Designing a minibinder against a BrnT family toxin

A strand tryptophan, in a site it shares with aliphatic side chains and acidic loops, marks the binding surface of the target, a bacterial BrnT family toxin.

Target sequence: MVYQWDRDKATANLRKHGVDFADAVSVFSDDLAITVIDERFDEERLITIGMDAFGRILVVVYTWRSDEIRLISARKATRQEQKQYEEG

Starting binder, 68 residues: RRERRYEARLRSLLFHLGKLRSRGLRKAVIRVGDRTFEITPSTSEAEVAELAARLAESPDPAIFRERQ

Modelled complex:
Amino acid sequence: MVYQWDRDKATANLRKHGVDFADAVSVFSDDLAITVIDERFDEERLITIGMDAFGRILVVVYTWRSDEIRLISARKATRQEQKQYEEG
Amino acid sequence: RRERRYEARLRSLLFHLGKLRSRGLRKAVIRVGDRTFEITPSTSEAEVAELAARLAESPDPAIFRERQ
Repeated sequence: MVYQWDRDKATANLRKHGVDFADAVSVFSDDLAITVIDERFDEERLITIGMDAFGRILVVVYTWRSDEIRLISARKATRQEQKQYEEG
Repeated sequence: RRERRYEARLRSLLFHLGKLRSRGLRKAVIRVGDRTFEITPSTSEAEVAELAARLAESPDPAIFRERQ
């Protein structure tokens, strides 16, 4: 799988949320992750809630660009989102 | 909007199908509204495309989960 992102957005995301996009892509290897397709935007946005390589539950927002994943944002899950992940 | 919905759901289904096959997972469950669908490692790409078209009929969020 190929991942891409806007460099300035990755920098802003790291500063705002403390999550590096390069680390966040590890949630896509989590077998227990859940993915929600959000259709409320002009383009389809996808939301994956999953565990990263550091044991954090992250919420990663992305889109498909051809067969590649383009990251938009990544942050730690709230308690409610962690419950959604656990209820599987 | 349906075309974009179809493409997003198709790409996500194909990604999850590949994950099932490579990780030896039993199935992925997709919930759309009050309906539930499944794919397994033996689901063909053609069947995935057909499912994506059916899922794209609904604007409800599609929720994907893998099961061991």

All structures and outcomes here are computed predictions about the interface, not measurements. Each variant is made from the template, the best design so far, and compared with it. Residues belong to the binder unless marked as the target's.

1. Problem: Helical Arg11 lies against target Trp64 and Ser66, hydrogen bonding to the latter's backbone. What does Arg11 to Lys do? Solution: The modelled interface is about as good, and Arg stays. Lys keeps the hydrogen bond and the tryptophan contact, which probably suffices.

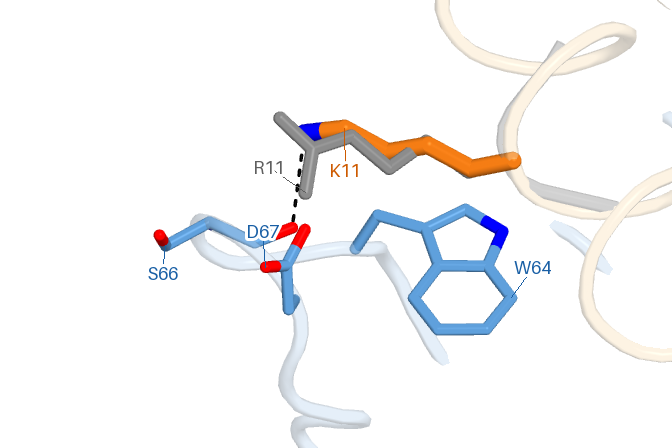
Arg11 to Lys, with the old side chain gray, the new one orange, and target Trp64, Ser66 and Asp67 blue. Here and below, any dashes link polar atoms that lie close in one sampled model; the description keeps to bonds found in a majority of the models.

2. Problem: Strand residue Ala62 touches target Ile37 and pairs with its backbone. How does Ala62 to Val fare? Solution: The modelled interface improves, making this the template. Both contacts persist, and Phe64 now rests against target Thr35. Branched valine favors strands and may steady the pairing.

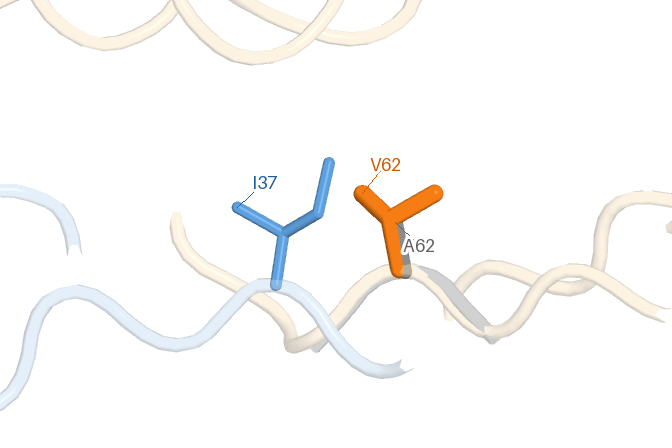
Ala62 to Val beside target Ile37.

3. Problem: Strand residue Phe64 pairs with the backbone of target Thr35 and contacts target Thr35 and Ile37. What follows from Phe64 to Ile? Solution: This substitution is expected to enhance affinity greatly and is carried forward. Ile retains only the backbone pairing, while Pro61 gains contact with target Asp38. The contacts hardly explain the gain, though Ile may suit the strand better.

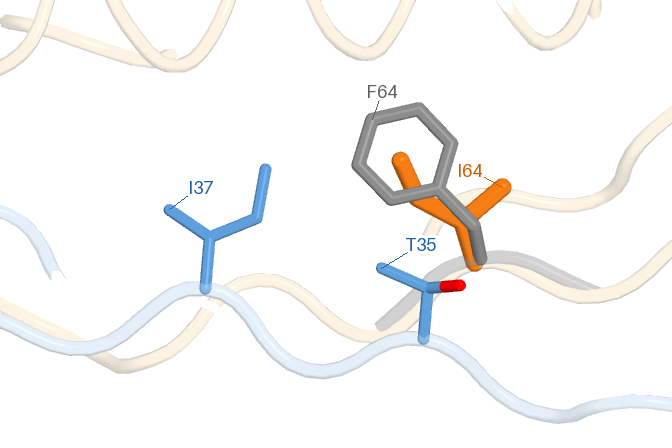
Phe64 to Ile beside target Thr35 and Ile37.

4. Problem: Helical Arg23 hydrogen bonds to the backbone of target Ser29 and forms a salt bridge with target Asp31. What about Arg23 to Ala? Solution: A much weaker binder is expected. Ala only grazes the aspartate, so the lost reach and charge are the likely cause.

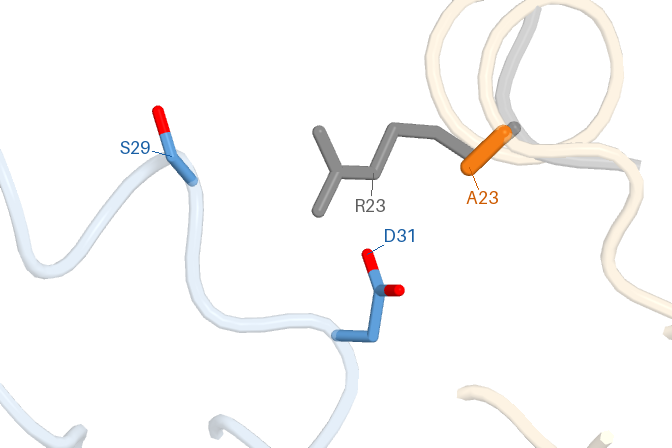
Arg23 to Ala with target Ser29 and Asp31.

5. Problem: Helical Phe15 nestles against target Met1 and Trp64. How does Phe15 to Ala compare? Solution: The modelled interface deteriorates sharply. Ala reaches only the tryptophan, and Arg4 and Arg5 lose contacts with an acidic target loop. The ring probably fills hydrophobic space and helps seat the helix.

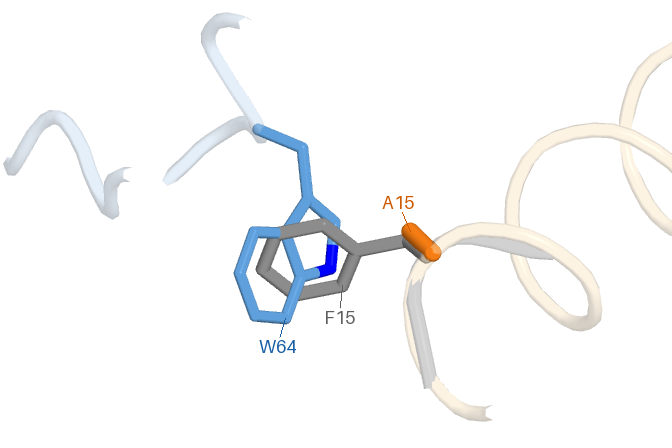
Phe15 to Ala near target Trp64, with the old binder laid onto the new pose.

6. Problem: Arg11 contacts target Trp64 and bonds to the backbone of target Ser66. What does Arg11 to Glu bring? Solution: It is expected to reduce affinity greatly. Glu touches both residues but loses the hydrogen bond, and its negative charge is probably unwelcome on this acidic surface.

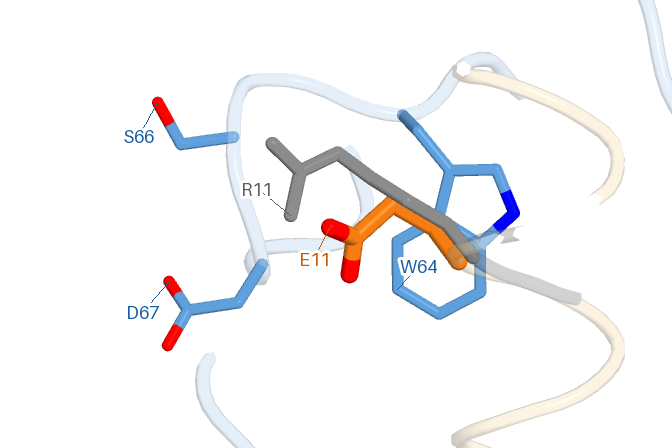
Arg11 to Glu with target Trp64, Ser66 and Asp67.

7. Problem: Val62 and Ile64 pair with target Ile37 and Thr35, respectively. What happens with Val62 to Leu plus Ile64 to Thr? Solution: The variant is expected to be a far weaker binder, and it cannot be placed reliably on the target. Leu favors strands less and Thr is more polar, but their effects cannot be separated.

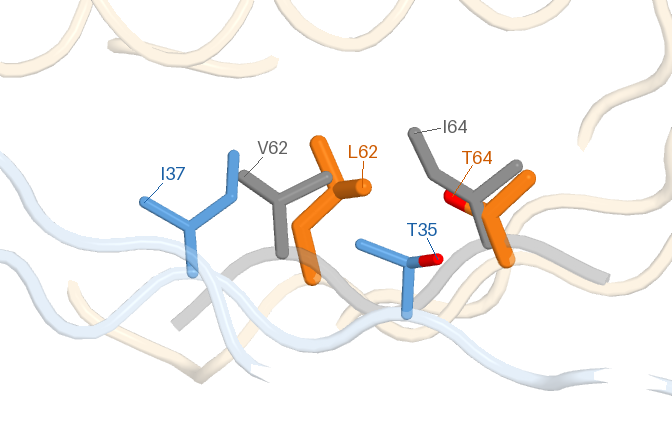
Val62 to Leu and Ile64 to Thr with target Thr35 and Ile37.

8. Problem: Ile64 meets target Thr35 backbone to backbone. How does Ile64 to Val fare? Solution: The modelled interface deteriorates greatly. The pairing survives, but Ser12 loses its hydrogen bond to target Trp64, and Arg5 its salt bridge to target Glu39. Isoleucine's extra carbon may help position the helix.

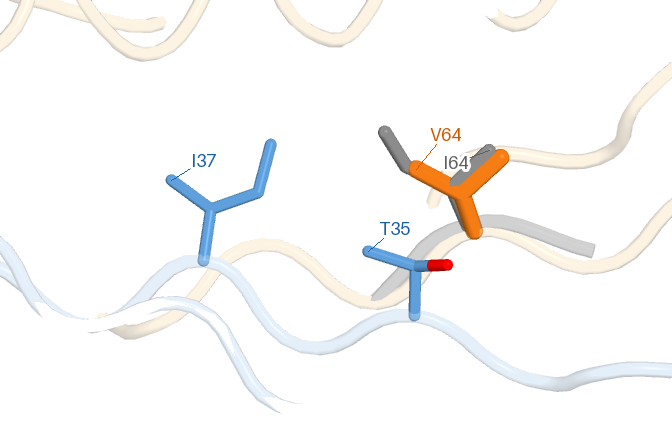
Ile64 to Val beside target Thr35 and Ile37.

9. Problem: Helical Arg5 forms a salt bridge with target Glu39 and touches target Glu44, while loop residue Pro61 meets target Asp38. What do Arg5 to Asn and Pro61 to Asn do? Solution: Together they are expected to reduce affinity. Asn5 hydrogen bonds to target Glu39, and Asn61 contacts target Val36 and Asp38. Lost charge or loop rigidity could be responsible, even though Arg9 takes over the salt bridge.

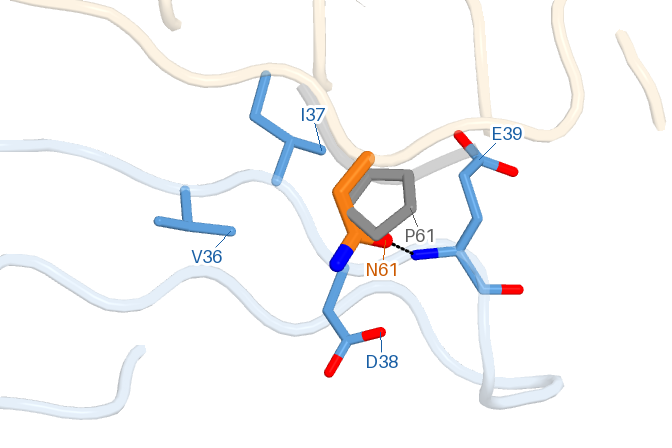
Pro61 to Asn with target Val36, Ile37, Asp38 and Glu39.

10. Problem: Arg11 rests on target Trp64 and Ser66. What comes of Arg11 to Tyr? Solution: Predicted affinity hardly moves, and the template stands. Tyr loses the hydrogen bond to target Ser66 but touches both residues and target Asp67, so ring packing may compensate.

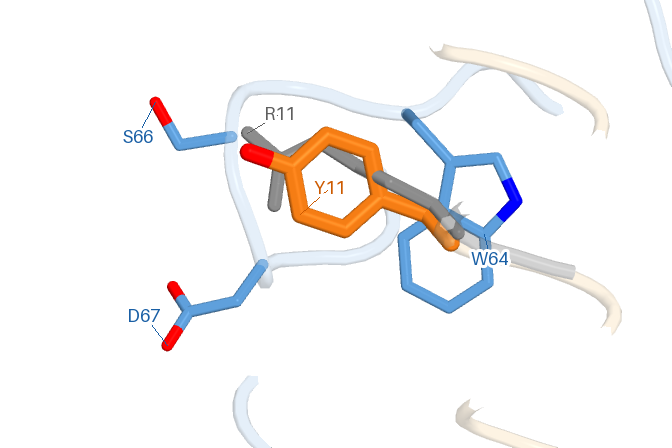
Arg11 to Tyr with target Trp64, Ser66 and Asp67.

11. Problem: Arg11 contacts target Trp64 and Ser66, and Ile64 pairs with target Thr35. What about Arg11 to Lys with Ile64 to Asn? Solution: A far weaker binder is expected, with no dependable bound arrangement. Since Lys alone is neutral in the first variant, suspicion falls on the polar Asn in the strand.

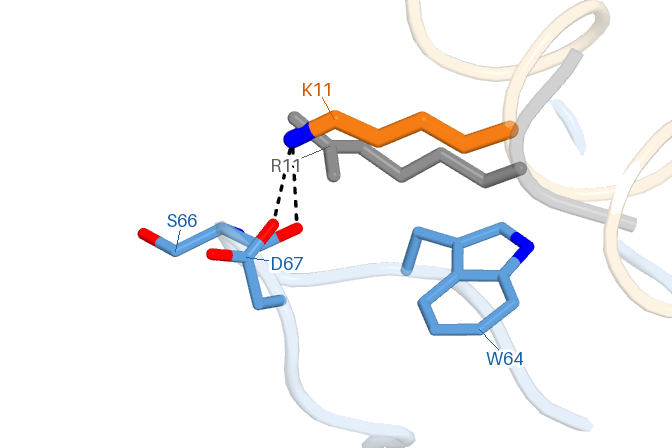
Arg11 to Lys near target Trp64, Ser66 and Asp67.

12. Problem: With Val62 and Ile64 in place, Arg11 still meets target Trp64 and Ser66. What does Arg11 to Lys do alone here? Solution: The modelled interface holds level, and Arg stays. Lys again keeps the tryptophan contact and the bond to the serine backbone, suggesting that either cation serves.

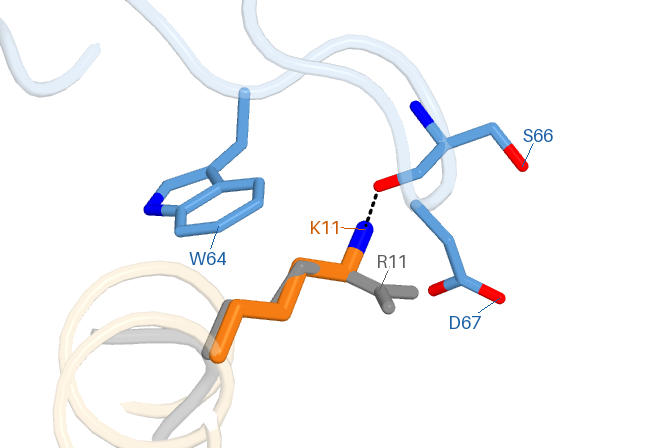
Arg11 to Lys beside target Trp64, Ser66 and Asp67.

13. Problem: Ile64 contacts only the backbone of target Thr35. How does Ile64 to Met compare? Solution: The substitution is expected to reduce affinity greatly. The pairing remains and Ile63 gains contact with target Val36, but Pro61 leaves target Asp38. Hydrophobicity alone seems insufficient, as flexible Met lacks isoleucine's branched shape.

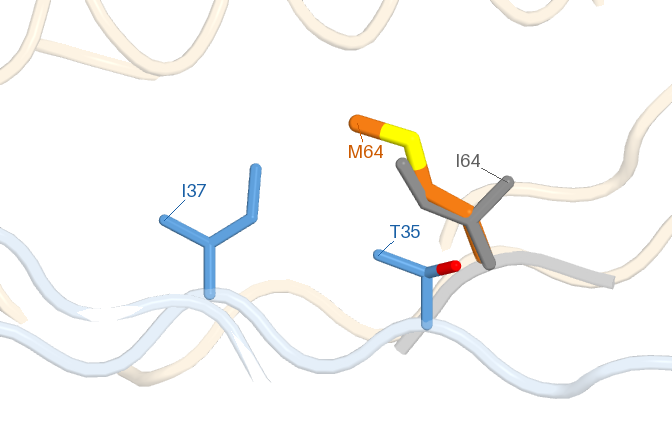
Ile64 to Met beside target Thr35 and Ile37.

14. Problem: Ile64 pairs with target Thr35. What follows from Ile64 to Asn alone? Solution: The modelled interface deteriorates severely, and the binder's placement becomes uncertain. This substitution is enough to account for variant 11, probably because polar Asn supports the strand poorly.

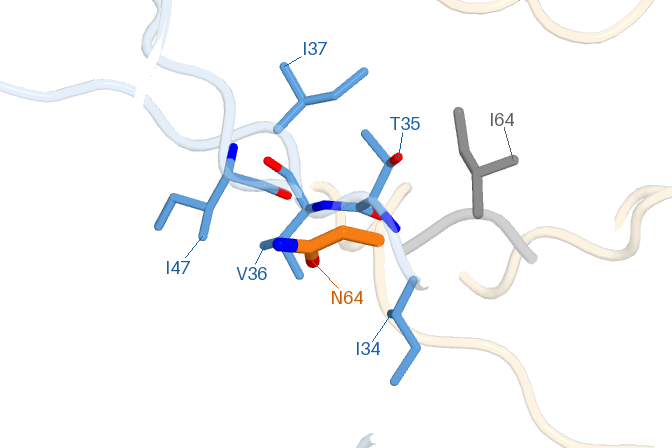
Ile64 to Asn, laid onto the earlier design's pose, with target Ile34, Thr35, Val36, Ile37 and Ile47.

15. Problem: Terminal Arg1 forms a salt bridge with target Glu39, and strand residue Glu66 brushes target Asp31 and Ala33. What do Arg1 to Ser and Glu66 to Ile do? Solution: The modelled interface improves, and both enter the template. The Ser1 backbone hydrogen bonds to target Glu43, Arg4 gains a salt bridge with target Glu44, and Ile66 only skims target Asp31. Removing a negative charge near that aspartate may help, but neither substitution can be credited alone.

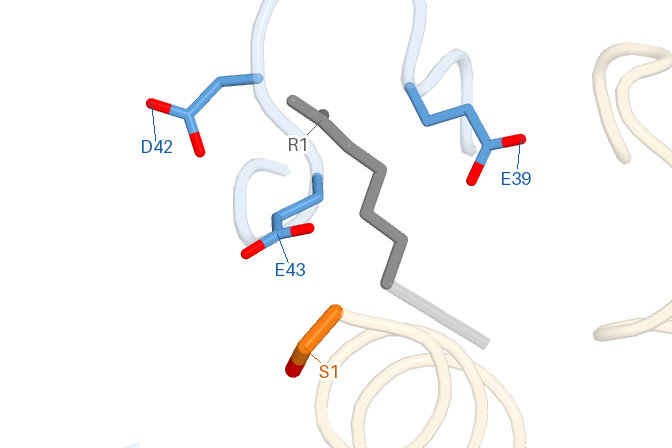
Arg1 to Ser with target Glu39, Asp42 and Glu43.

16. Problem: In the helix, Arg4 forms salt bridges with target Glu43 and Glu44, and His16 touches target Thr35. How do Arg4 to His and His16 to Tyr fare? Solution: Expected affinity is about the same, so the template stays. His4 makes no lasting contact, while Tyr16 hydrogen bonds to target Thr35 and the backbone of target Ala33. Loss and gain may cancel.

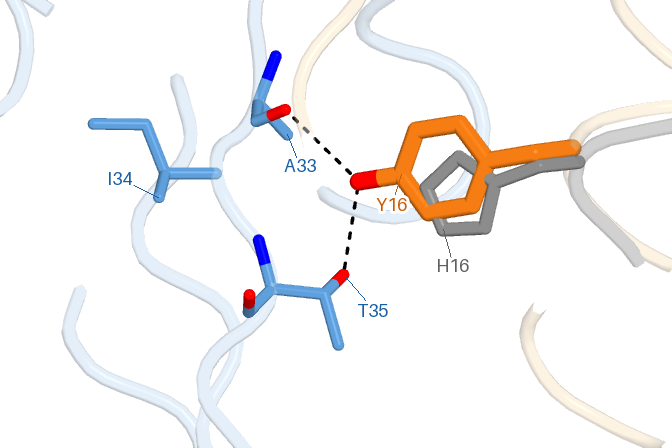
His16 to Tyr with target Ala33, Ile34 and Thr35.

17. Problem: Arg11 now touches target Trp64, Ser66 and Asp67. What does Arg11 to His bring? Solution: The modelled interface is comparable, and Arg is retained. His keeps the first two contacts and the bond to the serine backbone, so a full positive charge seems unnecessary.

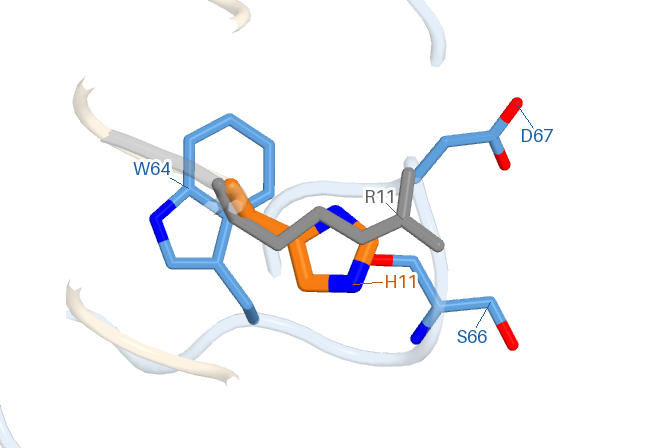
Arg11 to His with target Trp64, Ser66 and Asp67.

The best design is variant 15, which carries Arg1 to Ser, Ala62 to Val, Phe64 to Ile and Glu66 to Ile. Its interface is confidently modelled, and it is expected to be a far stronger binder than the start.

Final sequence: SRERRYEARLRSLLFHLGKLRSRGLRKAVIRVGDRTFEITPSTSEAEVAELAARLAESPDPVIIRIRQ

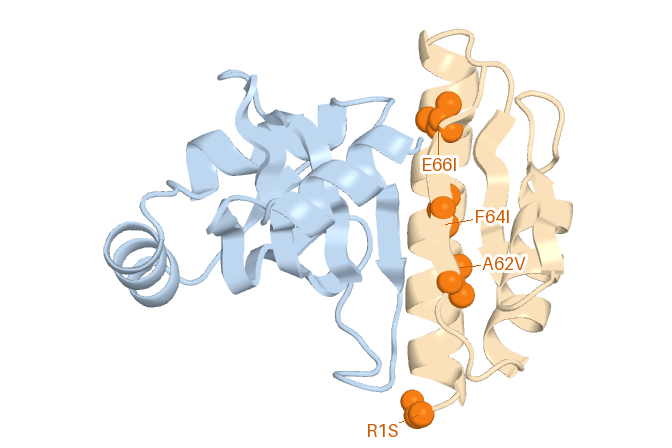
The final complex, with the target pale blue, the binder pale orange and side chains that differ from the start as orange spheres.

The predictions favor a binder strand paired with target Thr35 and Ile37, carrying Val at 62 and specifically Ile at 64. On the helix, they favor aromatic Phe15 against target Met1, Phe28 and Trp64, and long, cationic Arg23 reaching target Ser29 and Asp31. Ser1 and Ile66 are favored as a pair, and position 11 accepts Arg, Lys, Tyr or His. The predictions argue against Glu at 11, Ala at 15 or 23, and Phe, Val, Met or Asn at 64.